# Fitting a minibinder to an HTH OST-type domain

The surface this binder covers belongs to an HTH OST-type domain-containing protein from Pseudomonadota, and it is mostly helical. Near the target's N-terminus, positively charged side chains sit beside a hydrophobic strip. Further along the chain come a tryptophan and a patch that mixes polar, nonpolar and charged groups. A 93-residue minibinder meets this surface with its first and third helices and several loops.

Target sequence: MTRKDAIHKLLDDAAMELLGFIKDCESKFKDRDRWVPAAEIKDSLDLNFVAVPRSGKQYGPKGWVFATLARMLEDKSLVEYKKTGSRAFYRSAHK

Starting binder: GIFKSPEKPTPEEIRELVKILLSLMAEIFESPDFKPDPSQAAALMAAYTARFRALAERRLAGVGQARLRRAMVDDLTDVFADLLKKQYPRPGQ

Modelled complex:
């Protein structure tokens, strides 16, 4: 396994954990066709998906770790994405 | 440091490289100057990739074996370039 392959595998593994979390959240939104609000995912995760720079400040888009992992899942057709107004939603691509 | 082999990195070496990757990505993506403007995506991606490489070169300057240092910078930069695309919409969306 090359260095690049090993790094991508770790990132893929993190994305798969995110998929599991999204699936776990879907039961709370059965009445809304399993669409999980992105805010629900971000609010519920206590884990460090976001690297904090050594300076200790977080500026700009705070969801870039989540967005990167979610996009990896979307590109693999493992989640679906929709936006209603300013709100983003995700659900597992169940089939 | 812990970086010893250009061809057979240990799991600990890989975890450390991912920590470095994420730290440098945070420095770029969380900067007030970061602009995910899709109208200038190609030019911005080239500029951010060059900035990442410069940061990685500084971060890994302590790796004494020059061949290993260059390989690590190249590999991290390649991964960054692949992930940077995720900050912009896919074509046609």
């Amino acid at each position: 396994m090359t260095r690049k392959d090993a790094i991508h595998k770790l990132l893929d593994d993190a994305a798969m954990e995110l998929l599991g979390f999204i699936k776990d959240c879907e039961s709370k939104f059965k009445d809304r066709d399993r669409w999980v609000p992105a805010a629900e995912i971000k609010d519920s995760l206590d884990l460090n998906f976001v690297a904090v720079p050594r300076s200790g400040k977080q500026y700009g888009p705070k969801g870039w770790v989540f967005a990167t992992l979610a996009r990896m899942l979307e590109d693999k057709s493992l989640v679906e994405y929709k936006k209603t107004g300013s709100r983003a939603f995700y659900r597992s691509a169940h089939k | 440091g812990i970086f010893k082999s250009p061809e057979k990195p240990t799991p600990e070496e890989i975890r450390e490289l991912v920590k470095i990757l994420l730290s440098l990505m945070a420095e770029i993506f969380e900067s007030p100057d970061f602009k995910p403007d899709p109208s200038q995506a190609a030019a911005l991606m080239a500029a951010y990739t060059a900035r990442f490489r410069a940061l990685a070169e500084r971060r890994l300057a302590g790796v004494g074996q020059a061949r290993l240092r260059r390989a690590m910078v190249d590999d991290l930069t390649d991964v960054f370039a692949d992930l940077l695309k995720k900050q912009y919409p896919r074509p046609g969306q």

Each effect below rests on a modelled interface, so structures and outcomes alike are computed, not measured. Every step mutates the running best and is compared with it, and mutations always refer to the binder.

## Around the target's W64 and T68

Q: What does Q87R, in the binder's third helix, do to the starting design?

A: It is expected to hurt. The glutamine makes a hydrogen bond to target T68, whereas the arginine only grazes target P61, W64 and T68. Elsewhere, a salt bridge to target K4 shifts from binder D78 to D82. The longer side chain seems to give up a well-placed polar contact for little in return, and Q87 stays.

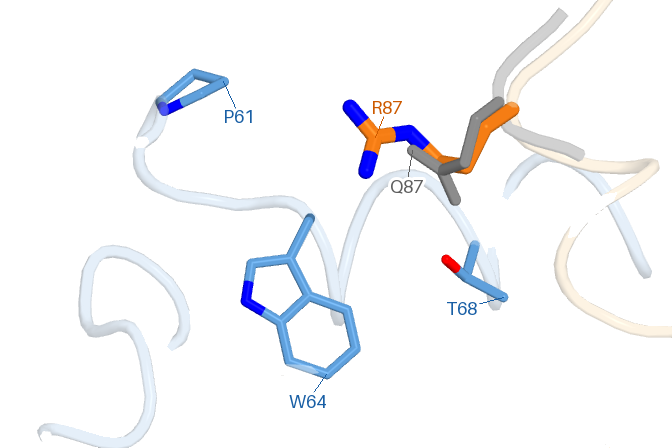
Q87R near target P61, W64 and T68, with the old side chain in gray, the new one in orange and target residues in blue. Throughout, dashed lines are the polar contacts of just the one model drawn; the description keeps to bonds found in a majority of the models.

Q: How does the binder fare with E30D, L83E and Y88R together?

A: This step is predicted to destabilize the complex and is set aside. Beforehand, binder E30 in helix 1 hydrogen-bonds to target W64, binder L83 in helix 3 rests against target L11, and binder loop residue Y88 has a backbone hydrogen bond to target R71. The variant cannot be placed reliably, so its contacts are unknown. A shorter reach at position 30 or a charge beside the target's leucine could be responsible, but the mutations cannot be separated.

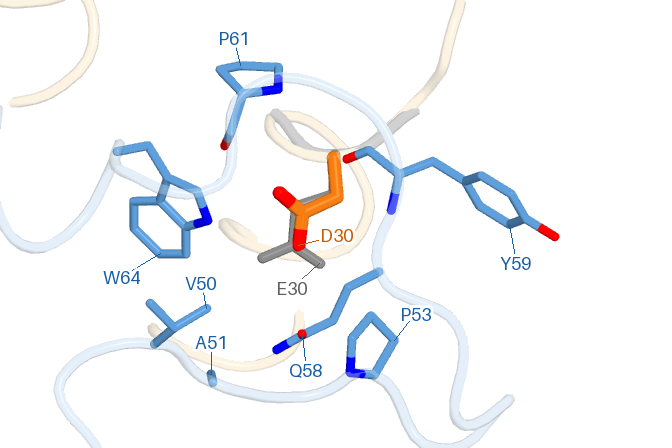
E30D, with the variant laid onto the earlier design's pose, near target residues including Y59, P61 and W64.

## Hydrophobic side chains on helices 1 and 3

Q: What happens when F29D puts an acid in place of a ring in helix 1?

A: The mutation is expected to hurt. Binder F29 lies against target W64, and with aspartate there the binder has no dependable modelled position. A small, charged group is probably a poor partner for the broad tryptophan ring. The running best is unchanged.

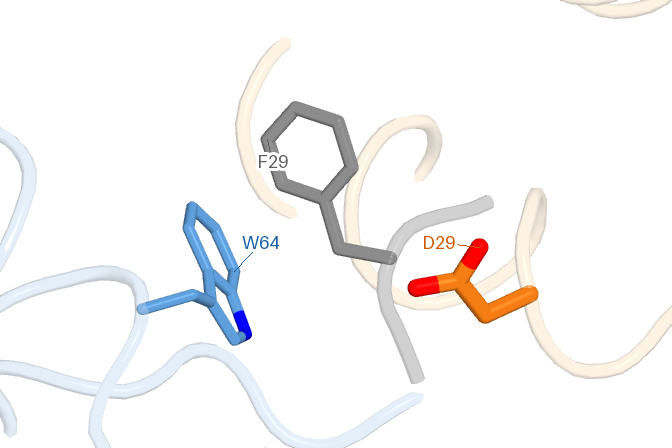
F29D beside target W64, with the variant laid onto the earlier design's pose.

Q: What about L76M in helix 3?

A: It is predicted to make little difference. The leucine only brushes target I7, and the methionine finds no consistent partner on the target. Swapping similar hydrophobic residues at such a marginal contact appears to be tolerated, and L76 remains.

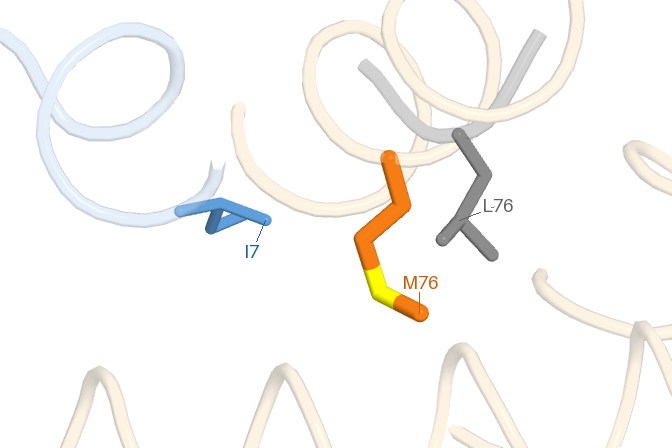
L76M beside target I7.

Q: How does F29A compare with the running best?

A: It is predicted to destabilize the complex. The ring that meets target W64 shrinks to a methyl group, and the binder's placement again becomes uncertain. Since neutral alanine and charged aspartate both fall short, losing the large hydrophobic ring is the likely common cause. F29 is kept.

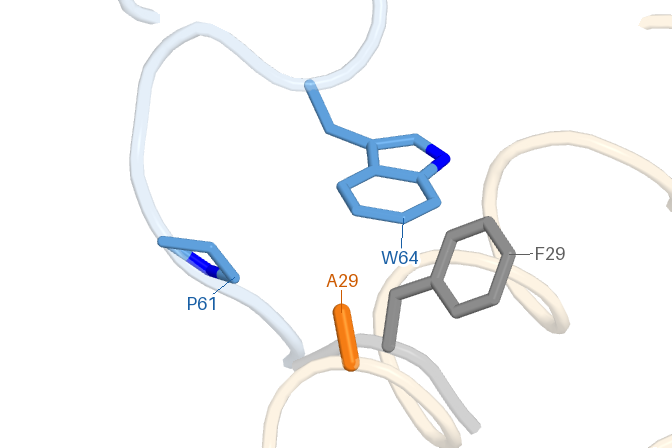
F29A with target P61 and W64.

## The end of helix 3 and the target's R71

Q: What is the effect of K86Y, near the end of helix 3?

A: It is expected to help, and the variant becomes the running best. The lysine touches target R71 and M72 and forms a salt bridge with target D75. The tyrosine keeps those neighbours, extends its packing to target T68, hydrogen-bonds to target D75 and adds a backbone hydrogen bond to target R71.

Tyrosine plausibly suits this mixed patch because it offers both a broad ring and a polar tip. Elsewhere, binder F34 gains contact with target P61, while binder L83 loses its packing against target L11.

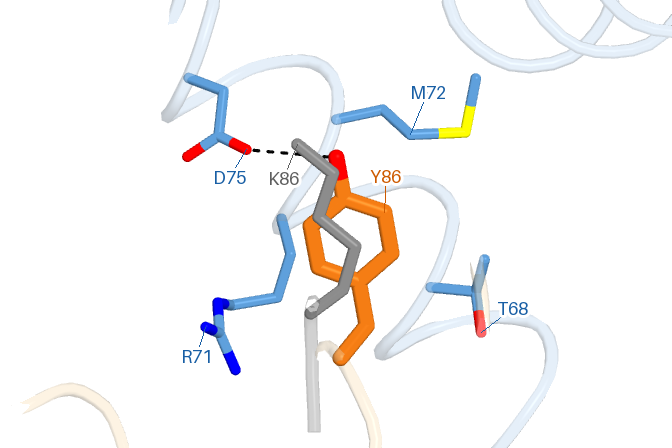
K86Y among target T68, R71, M72 and D75.

Q: With Y86 in place, what do L76F, Y88E and R90G do together?

A: They are expected to hurt badly, and none is kept. In the running best, binder R90 lies along target R71, E74 and Y81 and forms a salt bridge with that glutamate. Binder Y88 has its backbone bond to target R71, and binder L76 skims target I7. No reliable arrangement emerges for the variant. Glycine cannot replace the arginine's side-chain contacts, though added bulk at 76 or a charge at 88 may also contribute.

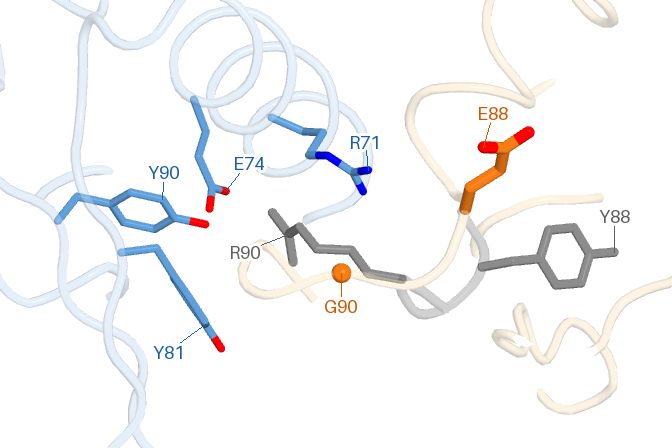
R90G and Y88E near target R71, E74, Y81 and Y90.

## The loops flanking helix 1

Q: What does P32L do in the loop after helix 1?

A: It is predicted to destabilize the complex. The proline sits against target Y59, while the leucine makes no lasting contact, and binder E30 loses its hydrogen bond to target W64. Proline's rigidity may help hold this stretch in shape. P32 stays.

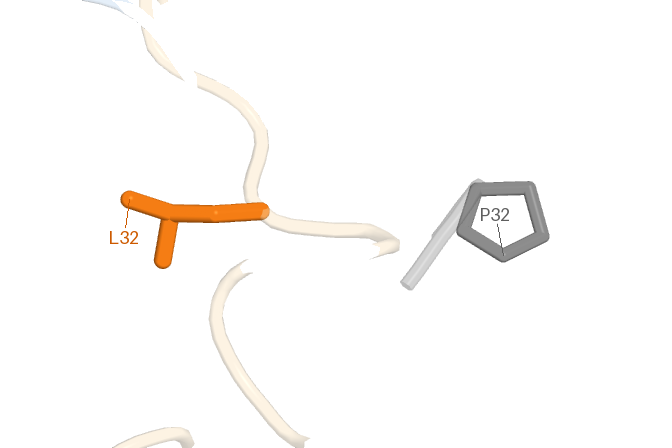
P32L, with the old binder laid onto the new pose and no target residue close enough to draw.

Q: What follows from combining K4L, P9H and M72L?

A: This step is predicted to stabilize the complex, and all three mutations join the running best. In the binder's opening loop, P9 touches target R3. Its replacement, H9, touches target T2 as well and hydrogen-bonds to the backbone of target M1. Binder position 4 has no persistent contact before or after, and binder position 72 in helix 3 meets target R3 either way. Binder A26 also comes to rest against target W64.

The histidine, whose side chain can form hydrogen bonds that proline's cannot, offers the most visible explanation. No variant isolates it, however, so the credit belongs to the group.

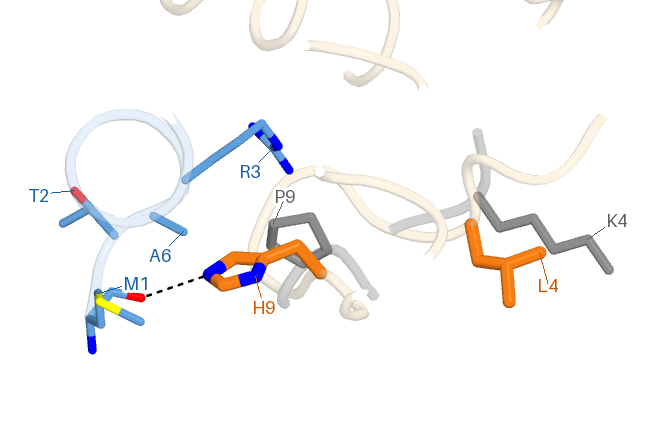
P9H and K4L near target M1, T2, R3 and A6.

## Helix 3 and the binder's tail

Q: How does the complex respond to Y86N?

A: The mutation is expected to hurt a great deal. Tyrosine spans target T68, R71, M72 and D75, but asparagine makes only glancing contact with target T68 and M72, and the hydrogen bonds disappear. Binder L83 regains target L11, while binder R90 loses its packing against target R71 and its salt bridge with target E74. Asparagine seems too small to fill the site, and Y86 stays.

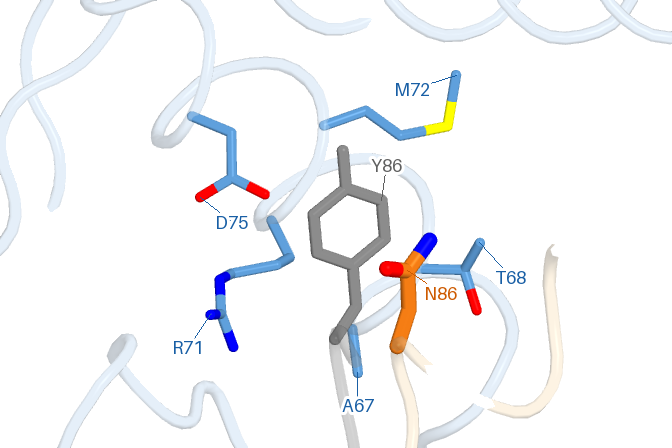
Y86N with target A67, T68, R71, M72 and D75.

Q: What does V79F do where helix 3 faces the target's N-terminal helix?

A: It is predicted to destabilize the complex strongly. The valine nestles against target K4, I7 and H8. Phenylalanine keeps these and reaches target L11, and binder L83 picks up target T68. However, binder D82 loses both its hydrogen bond and its packing with target H8. The ring may crowd a site that valine already fits, so touching more residues need not be a gain. V79 is retained.

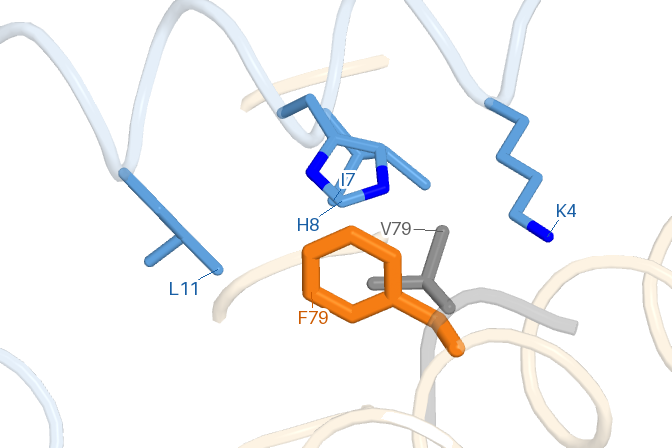
V79F against target K4, I7, H8 and L11.

Q: What is the effect of R90I in the binder's tail?

A: It is expected to hurt. The arginine lies against target R71, E74 and Y81, with a salt bridge to target E74 and a hydrogen bond to target Y90. Isoleucine scarcely reaches target R71 and E74, and binder A26 loses contact with target W64. The arginine's interactions apparently outweigh any repulsion from the nearby target R71, and it is kept.

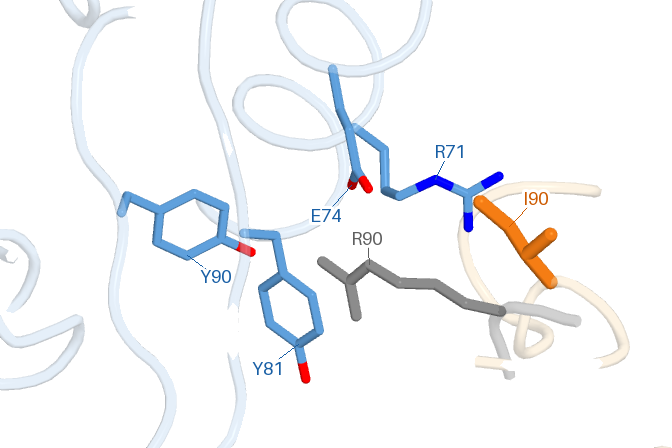
R90I near target R71, E74, Y81 and Y90.

Q: What happens when Y88F removes a hydroxyl from the tail?

A: The change is predicted to stabilize the complex, giving a new running best. Both residues make the same backbone hydrogen bond to target R71, so the contacts do not explain the gain.

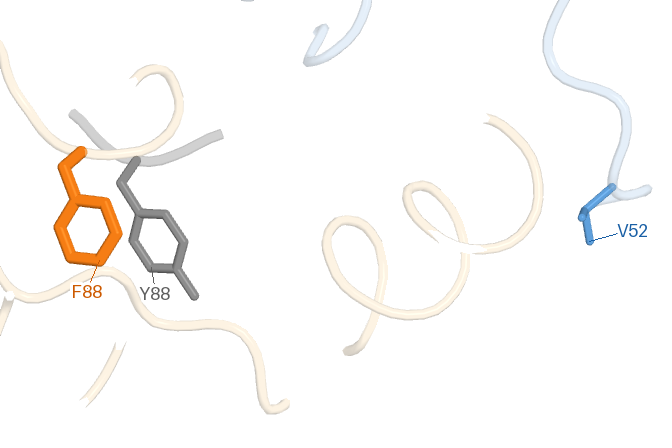
Y88F with target V52.

Q: What does reversing a charge with R90E do?

A: It is expected to hurt severely. The glutamate touches target R71 and forms a salt bridge with it, but gives up the arginine's contacts with target E74, Y81 and Y90. Binder I14 also loses contact with target L10. Taken with the isoleucine result, this suggests that reaching the wider patch matters more than relieving a like-charge pairing. The binder keeps R90.

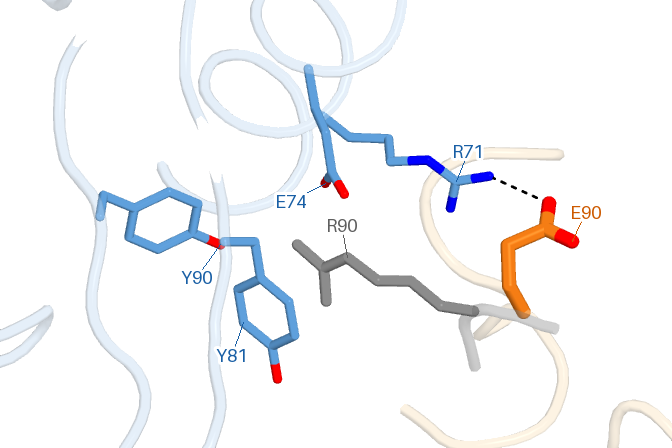
R90E near target R71, E74, Y81 and Y90.

## Across helices 1 and 3 and the opening loop

Q: How do L22S, L83D and Y86R fare as a set?

A: They are predicted to destabilize the complex greatly and are dropped. In the running best, binder L22 leans on target W64, binder L83 lightly touches target H8, L11, T68 and M72, and binder Y86 fills its site beside target R71. The variant's position is too uncertain to read contacts from. Trading so much nonpolar surface for polar and charged groups is a plausible cause, with no single mutation identifiable as the culprit.

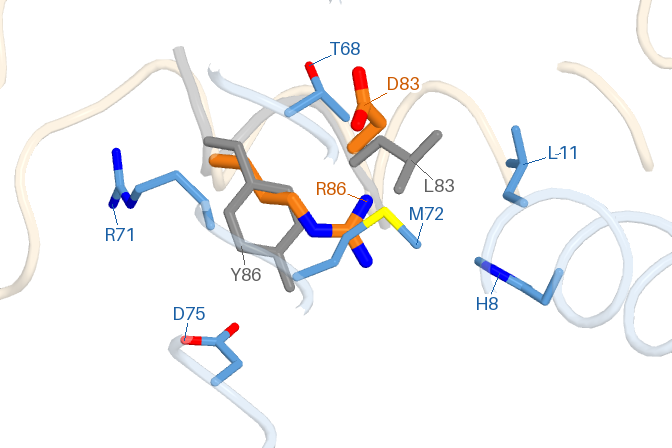
Y86R and L83D, with the variant laid onto the earlier design's pose, near target H8, L11, T68, R71, M72 and D75.

Q: What does S5D do in the opening loop?

A: It is expected to be roughly neutral. Serine and aspartate both make a backbone hydrogen bond to target R3, a contact that probably depends little on the side chain. S5 stays.

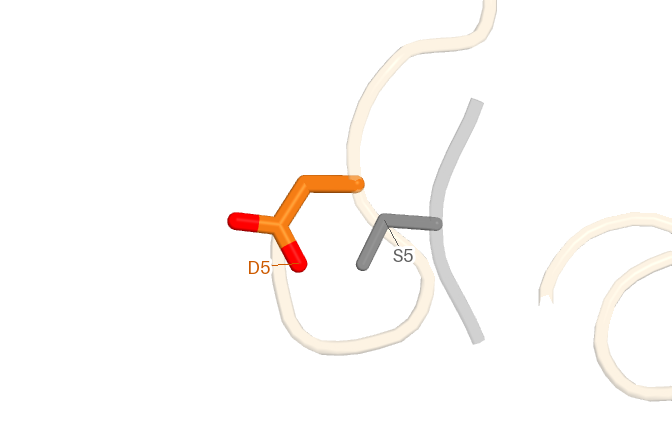
S5D, with no target residue close enough to draw.

Q: How does Y86S compare with the running best?

A: It is predicted to destabilize the complex sharply and is not kept. Serine touches target T68 and R71 and hydrogen-bonds to that threonine, but loses target M72 and D75, along with the backbone bond to target R71. Binder Q87 loses its own hydrogen bond to target T68, while binder P32 gains contact with target Y59. As with asparagine, a small polar residue seems unable to match tyrosine's reach and surface.

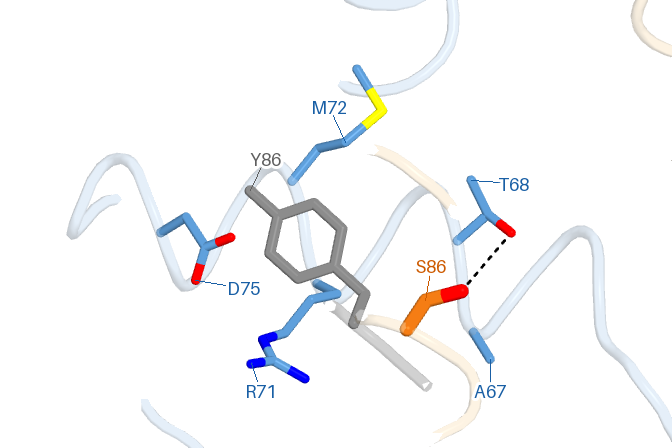
Y86S with target A67, T68, R71, M72 and D75.

Q: What comes of making K8D, E30Q and V73I together?

A: Predicted stability is about the same, and the running best stands. Binder position 8 keeps its backbone hydrogen bond to target R3, and binder position 73 in helix 3 has no regular target contact in either form. Binder Q30 preserves the glutamate's packing and hydrogen bond with target W64 and also touches target P61, which suggests that this bond does not need a charge.

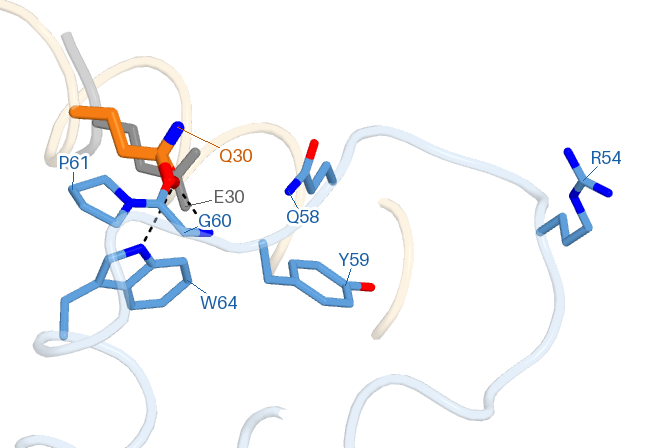
E30Q near target R54, Q58, Y59, G60, P61 and W64.

## The whole interface

The overall best design carries K4L, P9H, M72L, K86Y and Y88F, and is predicted to form a far more stable complex than the starting binder.

Final binder: GIFLSPEKHTPEEIRELVKILLSLMAEIFESPDFKPDPSQAAALMAAYTARFRALAERRLAGVGQARLRRALVDDLTDVFADLLKYQFPRPGQ

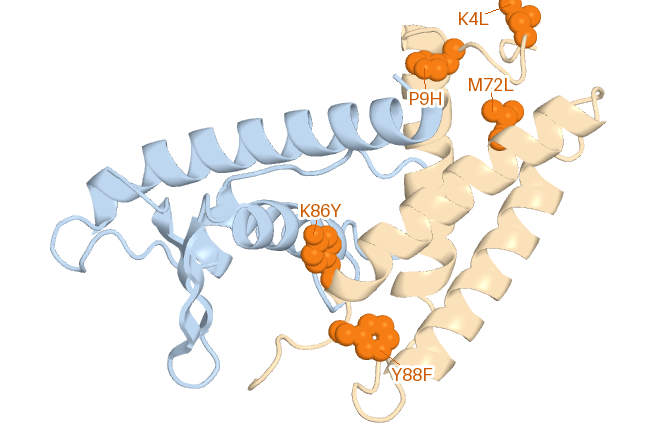
The whole final complex, with the target in pale blue, the binder in pale orange and side chains that differ from the start as orange spheres.

The predictions favor tyrosine at binder position 86, where it covers target T68, R71 and M72 and hydrogen-bonds to target D75. Nearby on the binder, they favor glutamine at 87 for its bond to target T68, phenylalanine over tyrosine at 88, and arginine at 90 to reach target E74, Y81 and Y90.

Target W64 is met by binder L22, M25, A26 and F29, with the large ring preferred at 29 and a hydrogen-bonding partner at 30. The target's N-terminal helix takes hydrophobic contacts from binder I14, L17, V18 and a compact V79, while binder D75 and D82 form salt bridges with target R3 and K4, respectively. The binder's opening loop adds backbone bonds to target R3 and a bond from H9 to target M1. Many of these supporting contacts are modelled but never tested individually.

The predictions argue against small polar residues at binder position 86, a bulky ring at 79, and giving up the binder's F29, P32, Q87 or R90. Variants that put acids in place of hydrophobic contact residues also fare poorly. Overall, they favor a well-fitted hydrophobic face, bordered by polar side chains long enough to reach their partners.